The target is a peptidase M15C domain-containing protein.

Target sequence: MDYFNVIENKKTETWDSVTNSRIALLHPRIRQHTLDFINDAESKLNLKLRVSDGYRSIEEQNKLYDKGRKNSDPIVTKVKGGYSFHNYGLAIDVVEILDKKAIYFDNKHPKIKEIVEIAKSYGFLWGGDWVTFKDYPHFEFRYGFTATQLLKKYNAGDIDDEGYVNIN

Starting binder sequence: MKDYIIKLSEEDVEQLTDYAAEKVIEEVAEENGLSASDLTGEVITAEEYEEEFGEADADFYFVIRN

Predicted complex (target, then binder):
């Protein structure tokens, strides 16, 4: 008698509800890659991770940029909307959670090399490899675009059915 | 009273995240005997640079204001 094995489903969540909420807002093309990276790194390296920042729309970014510049609120960001891959849901910042505290990555974190290798195996580029300015918590997908190219597509209305800039 | 200006390419703007910008501001403050909390920074375009300063020779600038 022939029978078929049920293909085991990939995980659809992490341990951390904050991370799960943030992954759900990412560009659809990187949601599963992010889930796979986080879960694989936690399992292989016996640590807990959190996506500390993910999607921030161009509108939200511009609103944050205007704070302290057009009102009395503190300044909270240095960059206008459209120049960050976070603005397209294509980037994440990751921290380790240890003893209920966020531990930010730097190049001296004892597991950073292994974390980065796992992220790259799922297709991420790492902000710690940047030449001019480094951002060790930062991981992104570019799909061959610059942020300026994605901003042009955004301004032209080249948006998918879920409201994300088309990267095809 | 003194602005600190760093020329940026398009690629540099992508790398100049809020994290990286804060580190640059801290470095400028330390090198000049200032408190980082007294400095603010923003990325501006070449057009915005020309309106405030003069002829631009870079695509973008990081302007740190004292």
């Amino acid at each position: 008698m022939d029978y078929f094995n049920v293909i085991e489903n990939k995980k659809t969540e992490t341990w951390d509800s904050v991370t799960n909420s943030r992954i759900a807002l990412l560009h659809p093309r990187i949601r599963q890659h992010t889930l796979d990276f986080i879960n694989d790194a936690e399992s292989k390296l016996n640590l807990k991770l959190r996506v500390s920042d993910g999607y921030r729309s161009i509108e939200e970014q511009n609103k944050l940029y205007d704070k302290g510049r057009k009102n009395s609120d503190p300044i909270v960001t240095k960059v206008k909307g459209g120049y960050s891959f976070h603005n397209y849901g294509l980037a994440i910042d990751v921290v380790e959670i240890l003893d209920k505290k966020a531990i930010y990555f730097d190049n001296k974190h004892p597991k950073i090399k292994e974390i980065v290798e796992i992220a790259k195996s799922y297709g991420f580029l790492w902000g710690g490899d940047w030449v001019t300015f480094k951002d060790y918590p930062h991981f992104e997908f570019r799909y061959g675009f610059t942020a300026t190219q994605l901003l042009k597509k955004y301004n032209a209305g080249d948006i998918d059915d879920e409201g994300y800039v088309n990267i095809n | 009273m003194k602005d600190y200006i760093i020329k940026l390419s398009e690629e540099d703007v992508e790398q100049l995240t809020d994290y990286a910008a804060e580190k640059v501001i801290e470095e400028v403050a330390e090198e000049n005997g200032l408190s980082a909390s007294d400095l603010t920074g923003e990325v501006i375009t070449a057009e915005e640079y020309e309106e405030e300063f003069g002829e631009a020779d870079a695509d973008f600038y990081f302007v740190i204001r004292n």

All structures and outcomes described here are computed predictions, not measurements.

Would changing the binder's E to F at position 42 tighten or loosen its predicted grip? Likely neither, so the starting design remains the reference. This strand glutamate hydrogen-bonds to target Y65 and forms a salt bridge with target R69. Phenylalanine rests against both, perhaps offsetting the lost polar bonds.

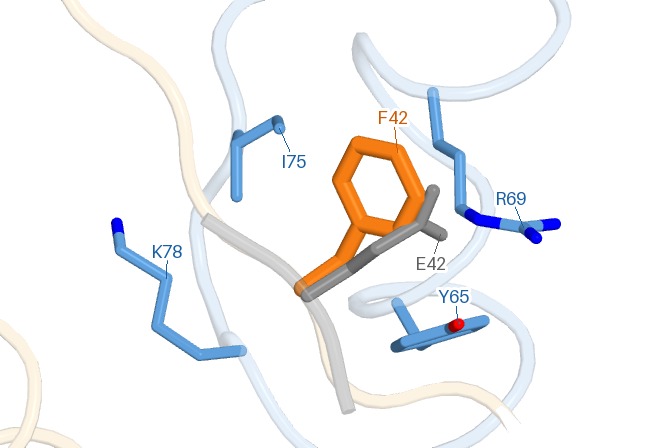
E to F at position 42, with the old side chain gray, the new one orange, and target residues including Y65 and R69 blue. The close-ups each come from a single predicted structure, whose polar contacts are dashed; the discussion ignores those that don't recur across predictions.

Up, down or flat: where does predicted binding go with E to T at position 14, D to L at 18, E to V at 42 and F to L at 60? Far down, with no reliable placement of the binder. The three acids had bonded to target R142, T77 and R69, and the ring had touched target Y83. No single substitution can be blamed.

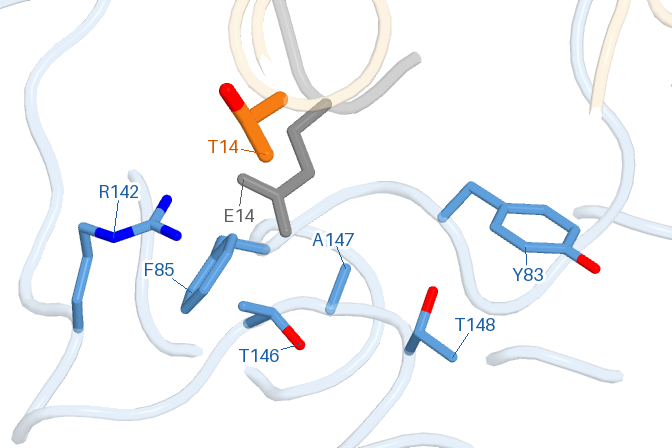
E to T at position 14, overlaid on the reference pose near target R142 and T146.

Would D to E at position 12 with E to R at 22 be preferred over the reference? Yes, it is predicted to bind better and becomes the reference. In the first helix, E12 keeps the contacts with target T132 and F133. In the second, position 22 trades a salt bridge with target K78 for one with target D73. Binder I25 and A36 now meet target I75, although D18 releases target T77. Neither substitution earns sole credit.

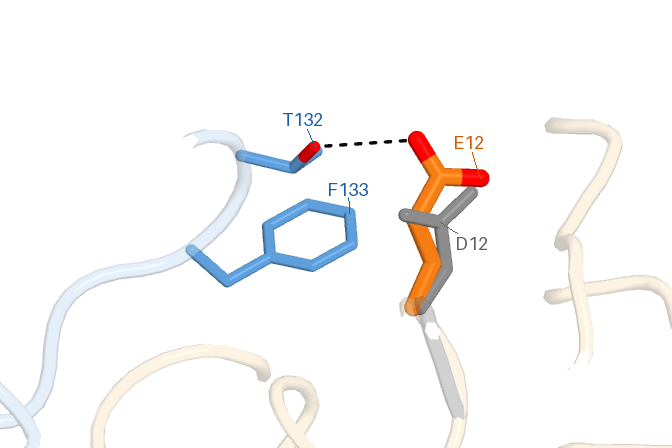
D to E at position 12, beside target T132 and F133.

Would E to Q at position 14 tighten or loosen the modelled grip? Loosen it greatly, leaving no dependable pose. Glutamine has nearly glutamate's shape but cannot form its salt bridge with target R142, suggesting that this design relies on a negative charge near that arginine.

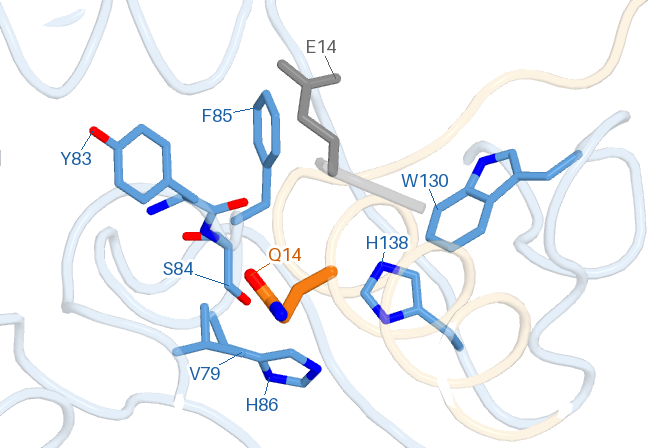
E to Q at position 14, overlaid on the reference pose with target Y83, F85 and W130.

Does R to H at position 22 send predicted binding up or down, or leave it flat? Flat, and the reference stays. Histidine gives up the contacts with target D73 and I75, so these seem dispensable here.

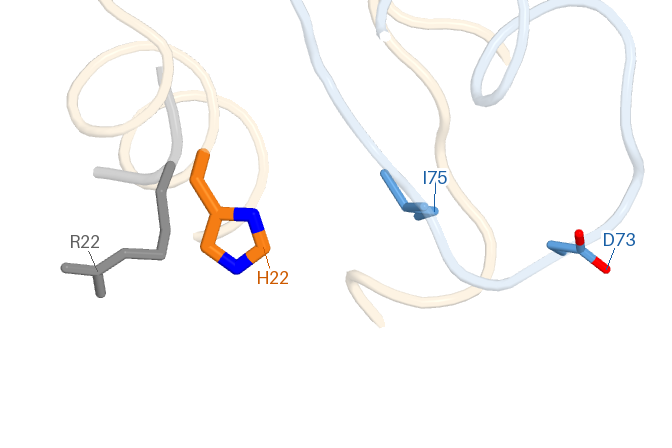
R to H at position 22, near target D73 and I75.

Would E to K at positions 10 and 14, L to S at 16 and D to A at 18 be preferred? No, the reference is predicted to bind far better, and the variant's placement is uncertain. Lysine at 14 may repel target R142, but the side chains that met target T148, F133 and R69 change too.

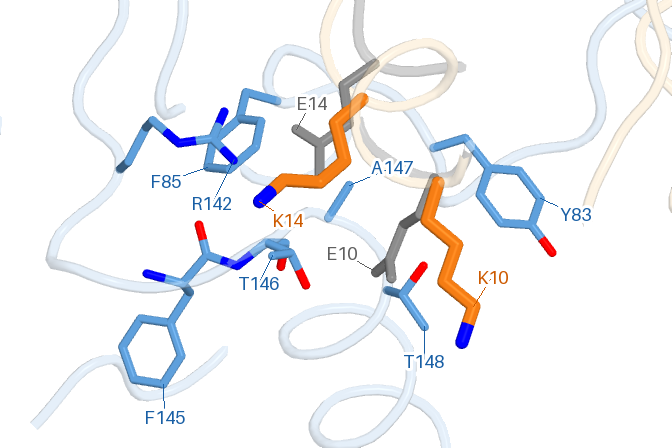
E to K at positions 10 and 14, overlaid on the reference pose near target R142 and T148.

Would V to L at position 13, Q to N at 15, Y to E at 19 and R to E at 22 tighten or loosen the predicted grip? Loosen it. The pose shifts, and the shorter N15 lacks glutamine's hydrogen bonds to the backbone of target T132 and F133. Binder E19 loses touch with target D135, plausibly through repulsion. Meanwhile L13 still meets target Y83, and E22 pairs with target K78.

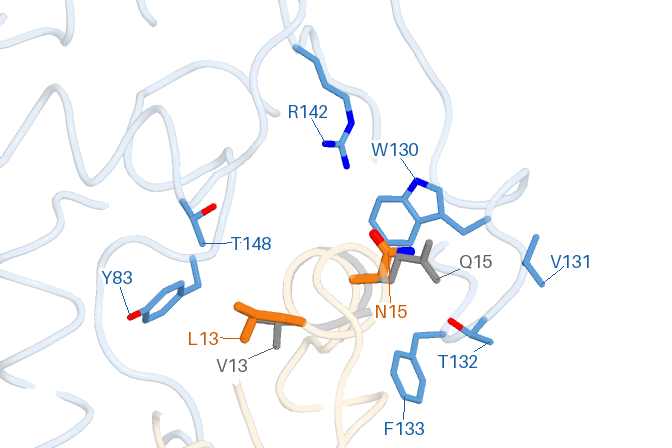
Q to N at position 15 and V to L at 13, with target Y83, W130 and F133.

Up, down or flat: how does computed binding respond to E to K at position 10, E to D at 42, E to Y at 48 and F to A at 62? Sharply down, with no trustworthy pose. The original glutamates bonded to target T146, T148, Y65 and K80, while F62 only grazed target T77. Disturbing several polar links together may explain the drop.

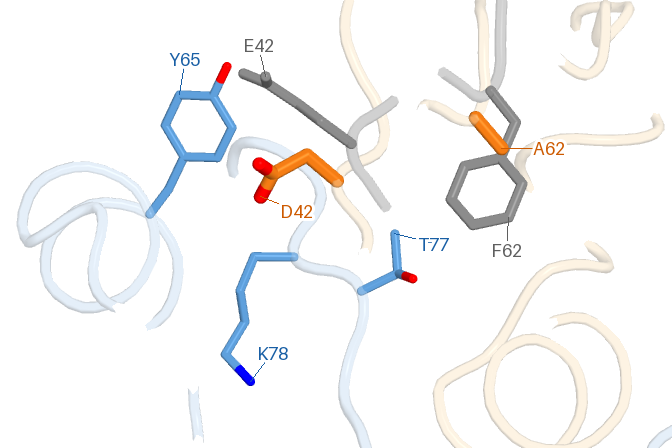
E to D at position 42 and F to A at 62, near target Y65, T77 and K78.

Would R to D at position 22 with E to Q at 26 be preferred? No, predicted binding is about equal, so the reference stands. Binder D22 pairs with target K78 and D18 regains target T77, while Q26, I25 and A36 leave target I75. Position 22 apparently accepts either charge because each finds a partner.

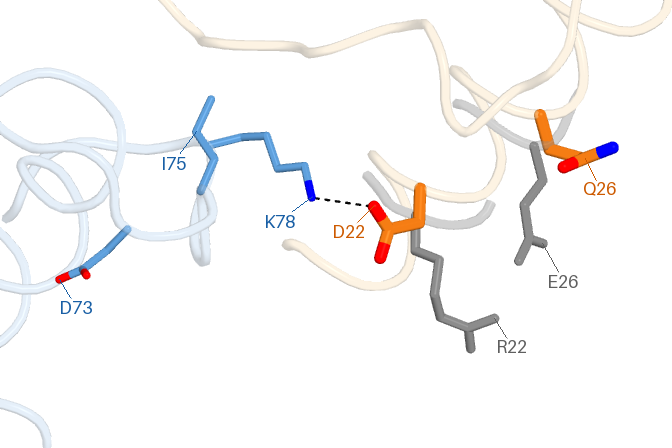
R to D at position 22 and E to Q at 26, with target D73, I75 and K78.

Would V to L at position 13 alone tighten or loosen the modelled grip? Tighten it, giving a new reference. Both side chains lie against target Y83, but leucine's longer reach may reseat the binder. The pose shifts, bringing T17 onto target H138 and A21 onto target V79, while E10 leaves target T146 and T148. The accompanying substitutions probably masked this benefit earlier.

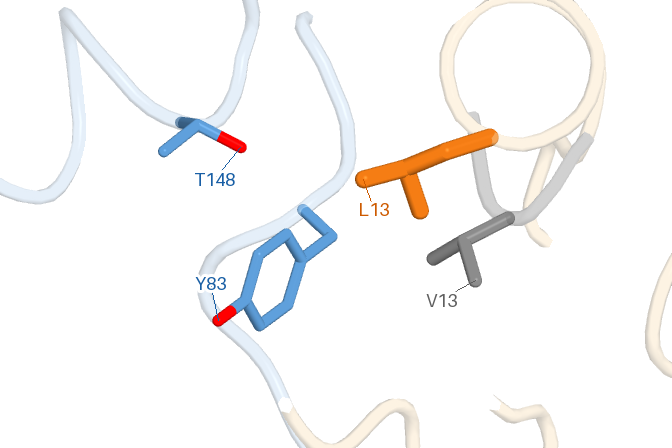
V to L at position 13, beside target Y83 and T148.

Is predicted binding up, down or flat with D to W at position 18? Down. In the reference, this second-helix aspartate forms a salt bridge with target R56 and a hydrogen bond with target Q61. Tryptophan instead leans on target L64, and its bulk may drive the shift that undoes the contacts with target H138 and V79.

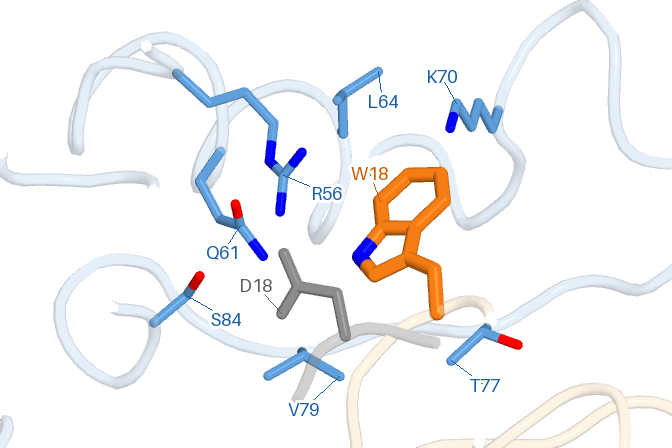
D to W at position 18, among target R56, Q61 and L64.

Would E to D at position 42 with R to K at 65 be preferred? No, the reference is expected to bind better. The shorter acid exchanges target K80 for target Y65 and R69, while binder position 65 loses only glancing contacts. The pose again moves off target H138 and V79, which may outweigh the new bonds.

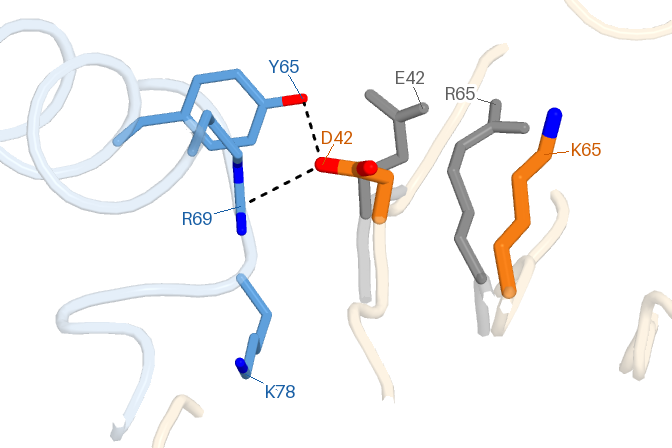
E to D at position 42 and R to K at 65, with the old binder overlaid on the new pose near target Y65 and R69.

Would Y to R at position 19 with A to P at 46 tighten or loosen the predicted grip? Tighten it, and both enter the reference. Tyrosine merely rested against target D135, whereas arginine forms salt bridges with target D93 and D135 and touches target P137. That charge match is the likelier cause, since position 46 in the third helix makes no lasting target contact, though the two are not separated here.

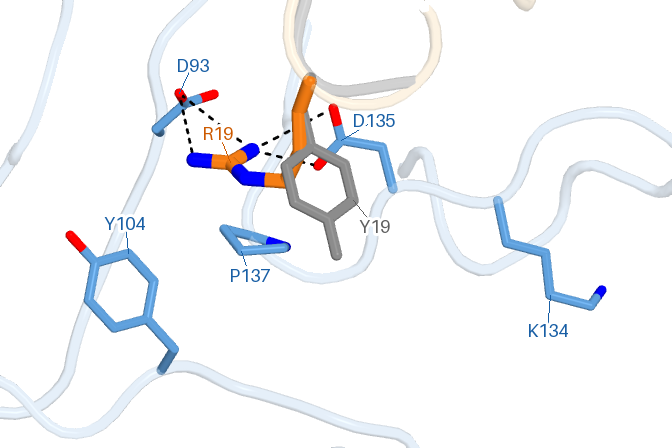
Y to R at position 19, with target D93, D135 and P137.

Up, down or flat: what is predicted for Q to N at position 15, R to E at 19, A to S at 20 and V to I at 43? Far down. Binder E19 puts an acid beside two target aspartates, probably at a cost, and N15 again misses the target backbone. New hydrogen bonds from N15 to target R142 and from S20 to target F133 apparently cannot compensate. Binder I43 keeps the contact with target Y83.

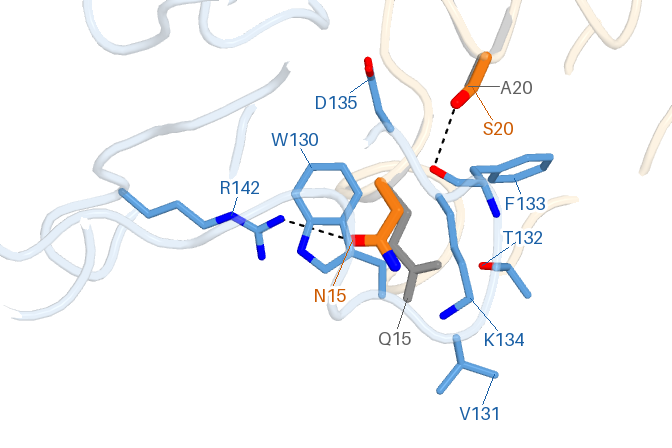
Q to N at position 15 and A to S at 20, near target W130, F133 and R142.

Would D to Y at position 3, S to T at 9, E to A at 14 and E to R at 26 be preferred? Yes, it is predicted to bind better and becomes the reference. Binder R26 gains a salt bridge with target D73 and lies against target I75, while positions 3 and 9 stay off the interface. Alanine at 14 only brushes the target, but in the shifted pose binder E11 pairs with target R142. That may explain why losing E14 is now tolerated.

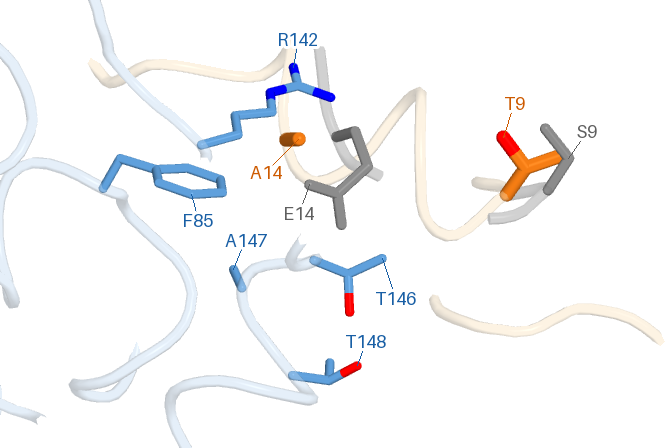
E to A at position 14 and S to T at 9, with target F85, R142 and T148.

Would R to A at position 19 tighten or loosen the computed grip? Loosen it greatly. Alanine reaches neither D93 nor D135 on the target, and nearby binder residues Q15, T17 and D18 also lose contacts. This step suggests that arginine anchors the whole segment.

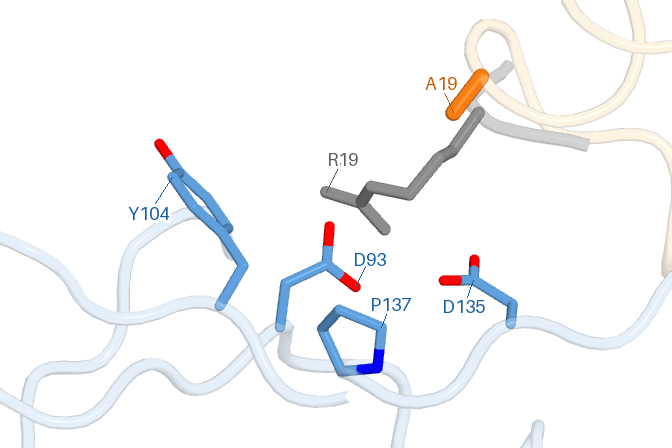
R to A at position 19, near target D93, D135 and P137.

Is predicted binding up, down or flat with A to G at position 21 and I to S at 25? Steeply down, with no reliable pose. Binder A21 only skimmed target T77, while I25 sat against target I75. Glycine may destabilize the second helix, and serine offers little hydrophobic surface, so either could contribute.

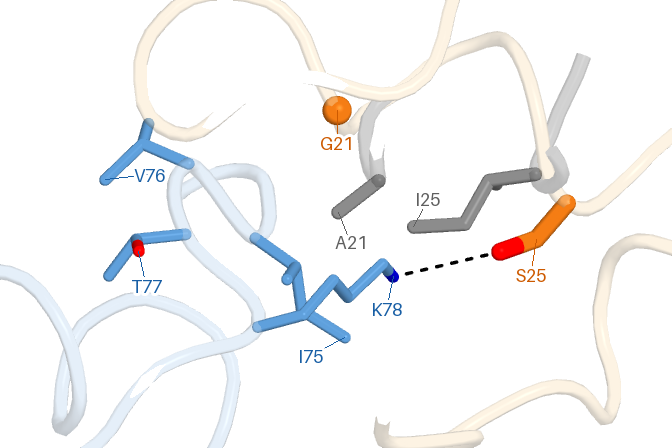
I to S at position 25 and A to G at 21, beside target I75 and T77.

The best design is the last reference, predicted to bind far better than the start. It carries Y3, T9, E12, L13, A14, R19, R22, R26 and P46.

Final binder sequence: MKYYIIKLTEEELAQLTDRAARKVIREVAEENGLSASDLTGEVITPEEYEEEFGEADADFYFVIRN

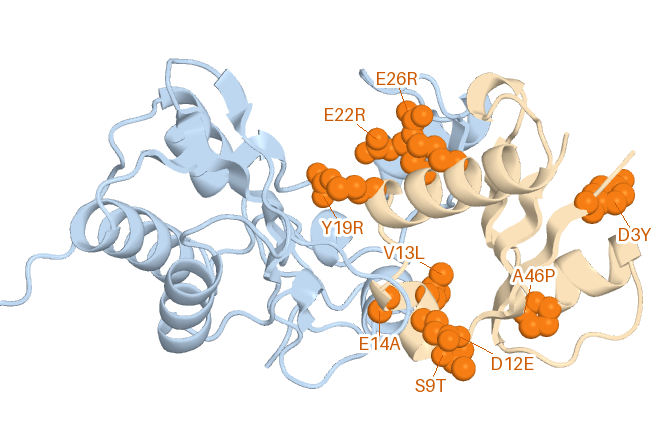
The final complex, with the target pale blue, the binder pale orange and the side chains that differ from the start as orange spheres.

For this target, the predictions favor arginine at binder position 19, facing target D93 and D135, and leucine at 13, against target Y83. They also favor an acid near target R142, supplied from position 14 or 11, and aspartate over tryptophan at 18. Less directly, the combined substitutions support glutamine at 15 to reach the backbone of target T132 and F133, alanine at 21, a hydrophobic residue at 25 against target I75, and arginine at 26 near target D73. Position 22 is permissive, and 42 accepts glutamate or phenylalanine. The predictions disfavor alanine or an acid at 19, leaving target R142 without an acidic partner, and probably shorter side chains at 15, 25 and 42.